# Substitutions in a minibinder designed against Caloramator Cas2

## The starting design

The starting design was a 78-residue helical minibinder modelled against the CRISPR-associated endoribonuclease Cas2 from Caloramator. All structures and effects on binding described here came from computational prediction, not from experiment.

Target sequence: MIKGIISYDISIDRYRNKLSRILSNYCTRIQYSVYQFELDEKIYKDMLKKIEAFYRNYLRYAYTSANIDDITRSIYIFLLCEGCFNRKIVFDKRVKNSNREMII

Starting binder sequence: SMEEQARQVIKNTAILIRKISPNDGKVLAKVEEVEAMTSIKDQVMFLKELKKDVKGTPKQMDILSDMIQVLLDYLEEQ

Modelled complex:
Amino acid sequence: MIKGIISYDISIDRYRNKLSRILSNYCTRIQYSVYQFELDEKIYKDMLKKIEAFYRNYLRYAYTSANIDDITRSIYIFLLCEGCFNRKIVFDKRVKNSNREMII
Amino acid sequence: SMEEQARQVIKNTAILIRKISPNDGKVLAKVEEVEAMTSIKDQVMFLKELKKDVKGTPKQMDILSDMIQVLLDYLEEQ
Repeated sequence: MIKGIISYDISIDRYRNKLSRILSNYCTRIQYSVYQFELDEKIYKDMLKKIEAFYRNYLRYAYTSANIDDITRSIYIFLLCEGCFNRKIVFDKRVKNSNREMII
Repeated sequence: SMEEQARQVIKNTAILIRKISPNDGKVLAKVEEVEAMTSIKDQVMFLKELKKDVKGTPKQMDILSDMIQVLLDYLEEQ
């Protein structure tokens, strides 16, 4: 199993939405532009191929614009060991009892 | 279309090279030459070679390299 987090900054709405849809086929969304994954190697490589194809299409479109400096175009993938992946700390105020609790 | 996008990226690449090299008559003449071409493949291959003569800031050269790579990738998809 290959485990990690994907974080992205894609400023063009239709492309950001397309990337979100691609990632939703492989990953769990944990924040607006942050996804986590736990995939066997074959599925991980398939996800990478789709991300690479998306990125080439995005860059091609982005460079048709005169405002390239205003267009964000980054995707970061962090690979995590199993121990590190399972030890995440979550601060989230969606708590249902009278005592303050964190959703993990 | 993908062809229209590639033609626009070529146009923007030429604009960037002129911005980097506003007083380099040798480079500017080569930009005029590539702008006169009608074949996208010929233009992309010419821009790849022309980049070797362009001296910009590190950021400018990174952008120029990216634009040329986008165009090379387009040619390979065809």

The binder laid helices 1 and 4 against a helical stretch of the target. On helix 1, M2 and Q5 packed on target R60, while Q5, Q8 and V9 met target T64. Binder V9 also touched target Y63, and binder N12 hydrogen-bonded to the backbone of target Y63 and T64.

On helix 4, D66, M67 and V70 gathered around target Y63, with D66 forming a hydrogen bond to it and V70 extending to target L59 and R60. Binder D73 rested against target R56. Salt bridges joined binder K59 to target D69 and binder E77 to target R60.

Each mutant was built from and compared with the reference, the best design up to that point. All substitutions were in the binder.

## M2Q

Under M2Q, predicted affinity for the target held about steady. The methionine, at the start of helix 1, had packed on target R60, whereas the glutamine only grazed it. Loosening this contact at little cost suggested that it contributed little. The starting design remained the reference.

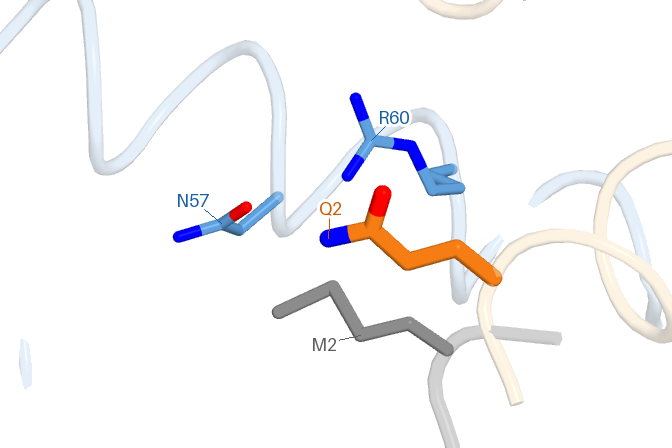
M2Q near target N57 and R60, with the old side chain in gray, the new one in orange and target residues in blue. Throughout, dashed lines are the polar contacts of just the one model drawn; the description keeps to bonds found in a majority of the models.

## Q5H and Y74H

With Q5H and Y74H, the modelled affinity of the binder fell. Binder Q5 had packed on target R60 and T64, while Y74, on helix 4, had only brushed target R60. The mutant could not be placed reliably on the target, so its contacts were unknown. A rigid histidine ring may have fitted poorly where a flexible glutamine had lain, but the two substitutions could not be separated here. Neither was kept.

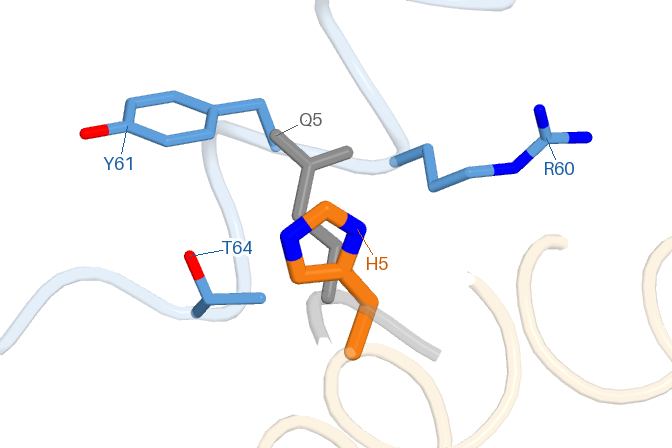
Q5H with target R60, Y61 and T64.

## M67F and V70W

For M67F and V70W, the predicted direction of binding was steeply downward. Both positions lay in the middle of the contact face of helix 4, where M67 had packed on target Y63 and V70 on target L59, R60 and Y63. No dependable model of the complex emerged. Both replacements were hydrophobic but bulkier, so crowding by one or both was a plausible cause. The pair was discarded.

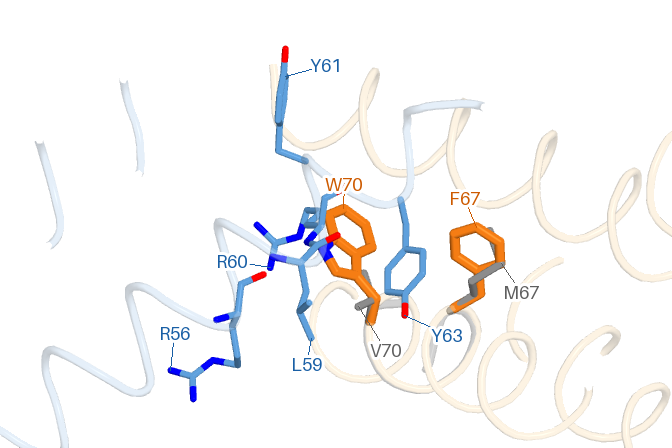
V70W and M67F, laid onto the earlier design's pose, with target R56, L59, R60, Y61 and Y63.

## D66F and D73E

Under D66F and D73E, expected affinity went down sharply. Binder D66 had packed on and hydrogen-bonded to target Y63, and binder D73 had lain against target R56. The position of the mutant on the target was uncertain. Phenylalanine cannot make the aspartate's hydrogen bond, whereas glutamate keeps the charge at position 73, which made D66F the likelier cause, though it was not isolated. The reference was unchanged.

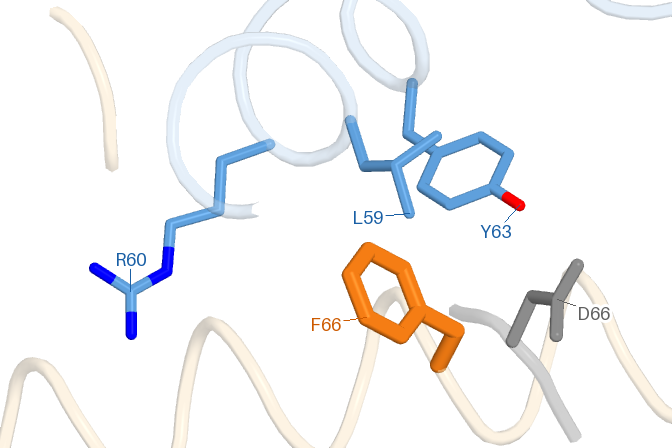
D66F with target L59, R60 and Y63.

## V9N

With V9N, computed affinity for the target fell. The valine, on helix 1, had packed against target Y63 and T64, and the asparagine mutant gave no trustworthy binding arrangement. Asparagine is similar in size but polar, and it is a poor helix former. The result suggested that this spot preferred a nonpolar surface, and V9 was retained.

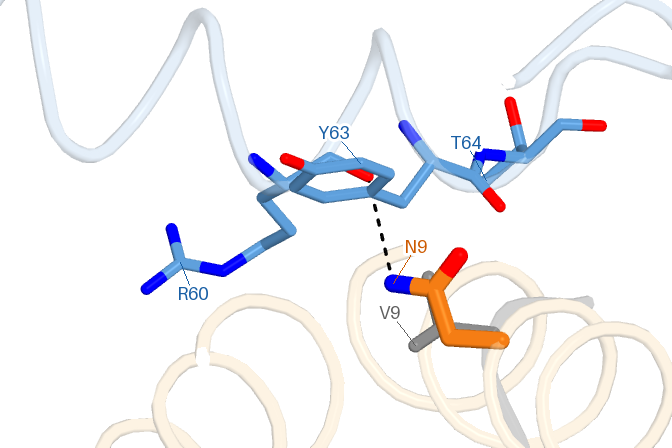
V9N with target R60, Y63 and T64.

## D66W

D66W moved predicted binding strongly downward. The aspartate's hydrogen bond and packing with target Y63 had no identifiable replacement, because the complex could not be modelled with confidence. This substitution stood alone, so a change at binder position 66 was enough to cause a large loss. As with phenylalanine, the bulk of the ring, the missing carboxylate or both may have been responsible. It was not kept.

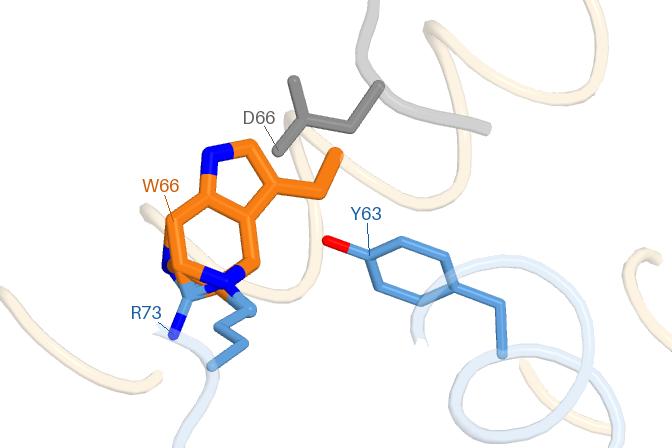
D66W with target Y63 and R73.

## D66H and V70E

Under D66H and V70E, modelled affinity went down by a wide margin. Both original side chains had contacted target Y63, and the mutant had no well-defined placement. Histidine put another ring at position 66, this time a polar one. Glutamate brought a charge to where V70 had packed on target L59, which could be costly if the group was shielded from water. Either could account for the loss, and both were dropped.

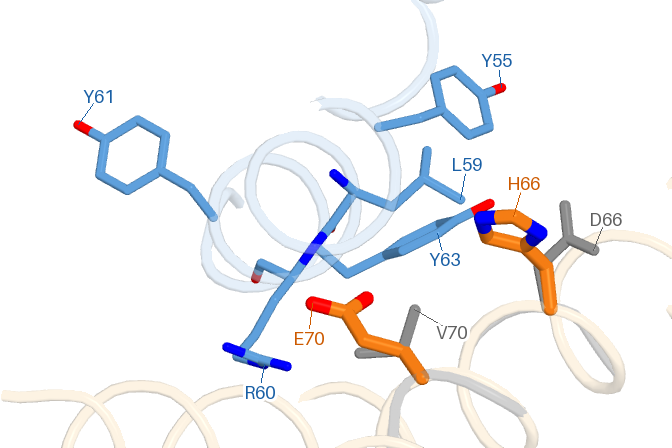
V70E and D66H, laid onto the earlier design's pose, with target Y55, L59, R60, Y61 and Y63.

## I63Y

With I63Y, the predicted affinity of the binder rose. The isoleucine, on helix 4, had scarcely reached target Y63 and D69. The new tyrosine packed on target Y63, I68, D69 and R73, and hydrogen-bonded to the backbone of target I68, D69 and I71.

The longer aromatic side chain thus extended the interface from the target's helix to the following loop and strand. It probably filled space that isoleucine had left open, with its hydroxyl meeting exposed backbone. This mutant became the reference.

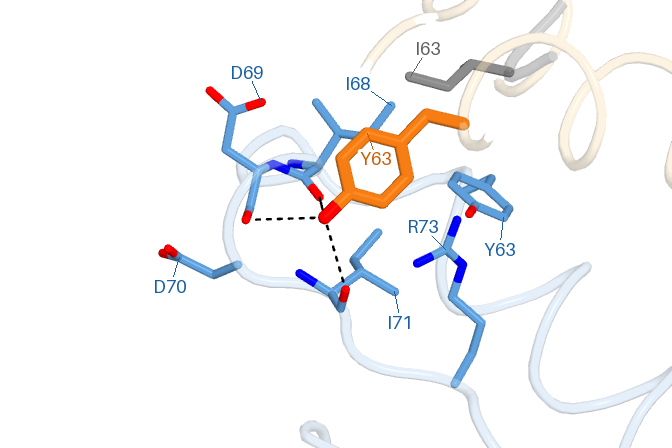
I63Y with target Y63, I68, D69, D70, I71 and R73.

## V44I and D66E

For V44I and D66E, the computed trend in binding was upward. Binder position 44, on helix 3, made no lasting contact with the target before or after. In the reference, D66 now formed a salt bridge with target R73 as well as packing on and hydrogen-bonding to target Y63, and E66 kept all of these interactions. Binder Y63 lost its hydrogen bond to the backbone of target D69.

The contacts did not explain the gain. The longer acid may have reached its partners more comfortably, or isoleucine may have improved the binder's own packing. Both substitutions were carried into the new reference.

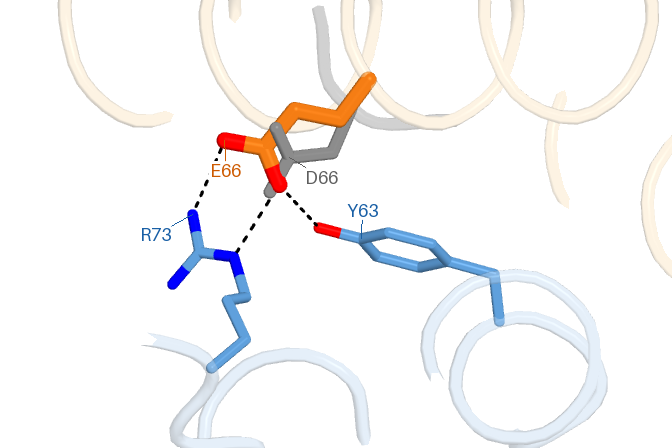
D66E with target Y63 and R73.

## D73W

Under D73W, expected affinity for the target went up. In the reference, the aspartate had made only glancing contact with target R56, whereas the tryptophan packed on target Y55, R56 and L59. Elsewhere, binder M67 gained packing on target I68 as binder L16 lost it, and binder E76 formed a salt bridge with target R56.

An indole ring can cover both hydrophobic side chains and the long stem of an arginine, which probably suited this patch better than a short acid did. D73W was added to the reference.

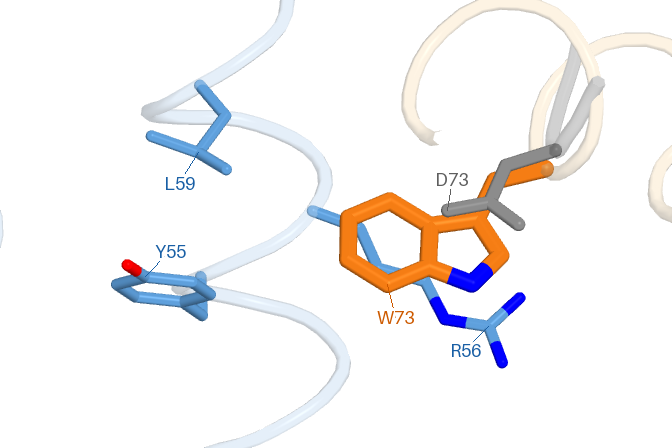
D73W with target Y55, R56 and L59.

## G25P

With G25P, predicted affinity stayed about where it was. Neither residue at this position in binder helix 2 made sustained contact with the target. Proline restricts the backbone far more than glycine, but any such effect apparently did not reach the interface. The substitution was not adopted.

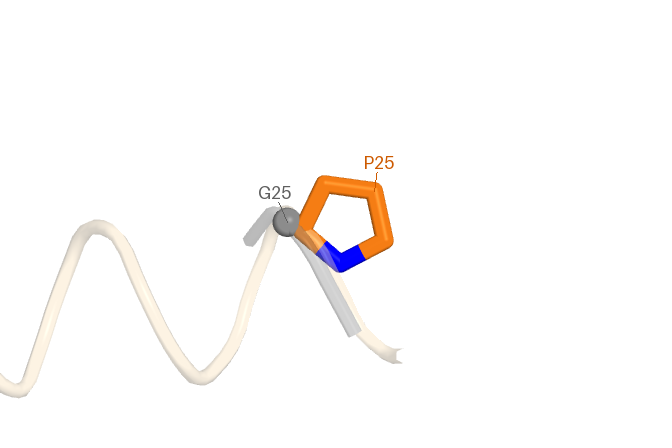
G25P, with no target residue close enough to be drawn.

## M2E and Y63K

M2E and Y63K together shifted modelled binding downward. Binder E2 kept the packing on target R60 and added a salt bridge to it. Binder K63 still touched target Y63 and I68 and replaced the tyrosine's hydrogen bond to target D69 with a salt bridge, but it no longer packed on target R73.

Binder E66 gained contact with target L59, while binder N12 lost its hydrogen bond to the backbone of target S65 and binder M67 left target I68. The new charge pairs apparently did not make up for these losses, and the mutant was set aside.

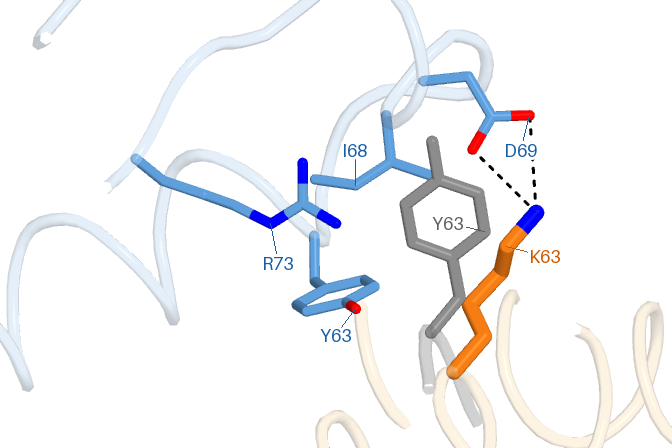
Y63K with target Y63, I68, D69 and R73.

## Q5H

Under Q5H, predicted affinity went down steeply. In the reference, the glutamine hydrogen-bonded to target R60 and packed on target R60 and T64, but histidine kept only the T64 contact. Binder V9 gained packing on target T64, and binder E77 lost its salt bridge with target R56.

The result suggested that position 5 needed to engage target R60, which the shorter, stiffer histidine failed to do. It also agreed with the earlier loss for Q5H with Y74H. Glutamine was retained.

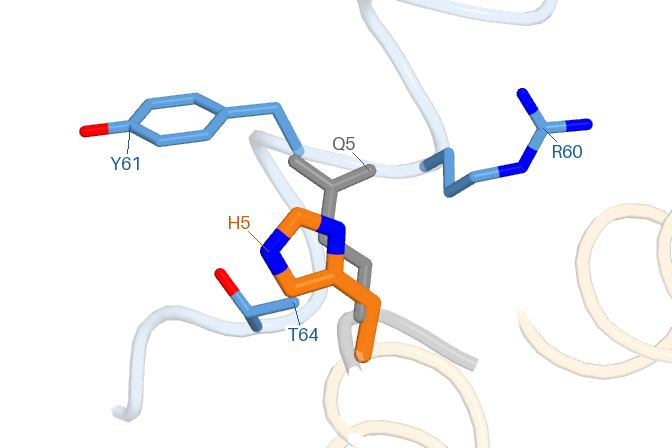
Q5H with target R60, Y61 and T64.

## Y63F and E77S

With Y63F and E77S, computed affinity remained roughly level. Binder F63 preserved the packing on target Y63, I68 and R73 but lacked the hydrogen bond to target D69. Binder S77 had no persistent target contact, giving up the salt bridges to target R56 and R60.

Unless the two effects offset each other, the ring at position 63 mattered more than its hydroxyl, and the E77 salt bridges added little. The reference stayed as it was.

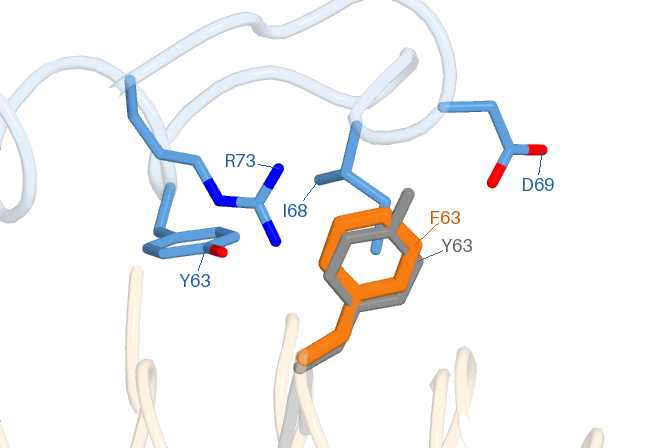
Y63F with target Y63, I68, D69 and R73.

## Y63K

For Y63K, the predicted direction of binding was downward. The lysine packed on target I68 and formed a salt bridge with target D69, but gave up the tyrosine's packing on target Y63 and R73. Binder K59 also paired with target D69. As when Y63K accompanied M2E, binder N12 lost its bond to the backbone of target S65, and binder M67 lost contact with target I68.

A slender, charged side chain seemed unable to replace the broad surface of a ring, and target R73 may also have repelled it. Tyrosine was retained.

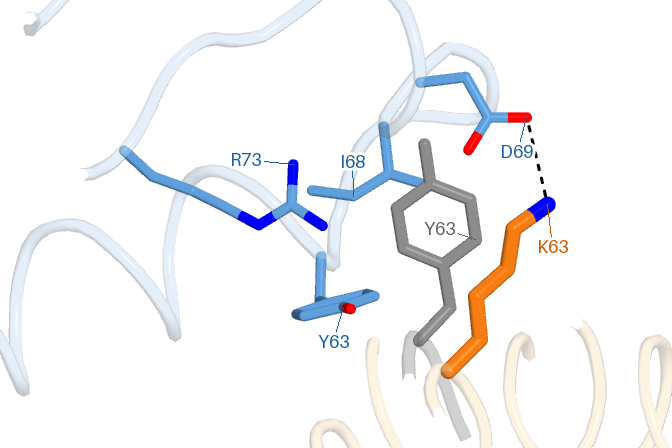
Y63K with target Y63, I68, D69 and R73.

## Q5E

Under Q5E, expected affinity held about steady. The glutamate kept the packing on target R60 and T64, added target Y61, and exchanged the hydrogen bond to R60 for a salt bridge. Binder K59 gained a salt bridge with target D69, while binder E77 lost its own with target R60.

Glutamate shares the shape of glutamine and, unlike histidine, stayed engaged with the arginine. Its charge may simply have taken over from that of E77. The substitution was not carried forward.

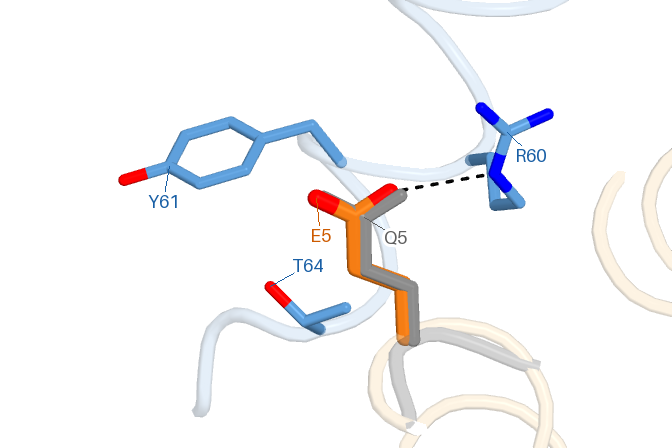
Q5E with target R60, Y61 and T64.

## The final design

The best design carried V44I, I63Y, D66E and D73W. Its interface was modelled with confidence, and it was predicted to bind far better than the starting design.

Final binder sequence: SMEEQARQVIKNTAILIRKISPNDGKVLAKVEEVEAMTSIKDQIMFLKELKKDVKGTPKQMDYLSEMIQVLLWYLEEQ

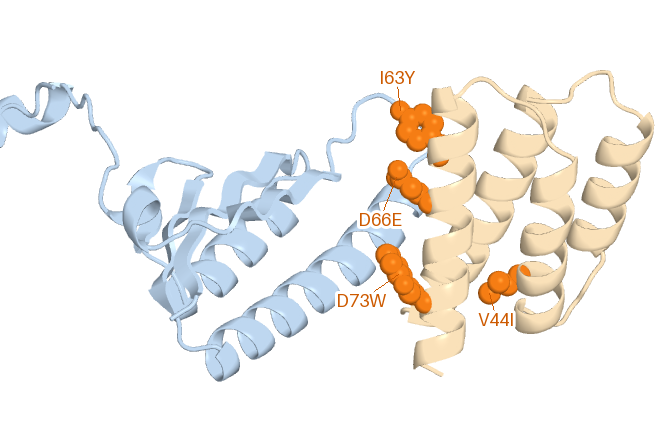
The final complex, with the target in pale blue, the binder in pale orange and the side chains that differ from the start as orange spheres.

## What the predictions favored against this target

The predictions favored large aromatic side chains where helix 4 had previously made little contact. Binder position 63 suited tyrosine, and probably phenylalanine, against target Y63, I68 and R73. Position 73 suited tryptophan against target Y55, R56 and L59.

Between them, the favored designs had an acid at binder position 66, facing target Y63 and R73, and kept the moderately sized hydrophobic residues M67 and V70. On helix 1, they had a nonpolar V9 against target Y63 and glutamine or glutamate at position 5 against target R60. Binder N12 bonded to the target's backbone but was never varied.

The predictions disfavored histidine at binder position 5, asparagine at 9, lysine at 63 and tryptophan at 66. Other rings at 66, extra bulk at 67 and 70, and a charge at 70 also fared badly, though only in paired substitutions. Added salt bridges did not reliably improve predicted binding and did not compensate for lost aromatic packing.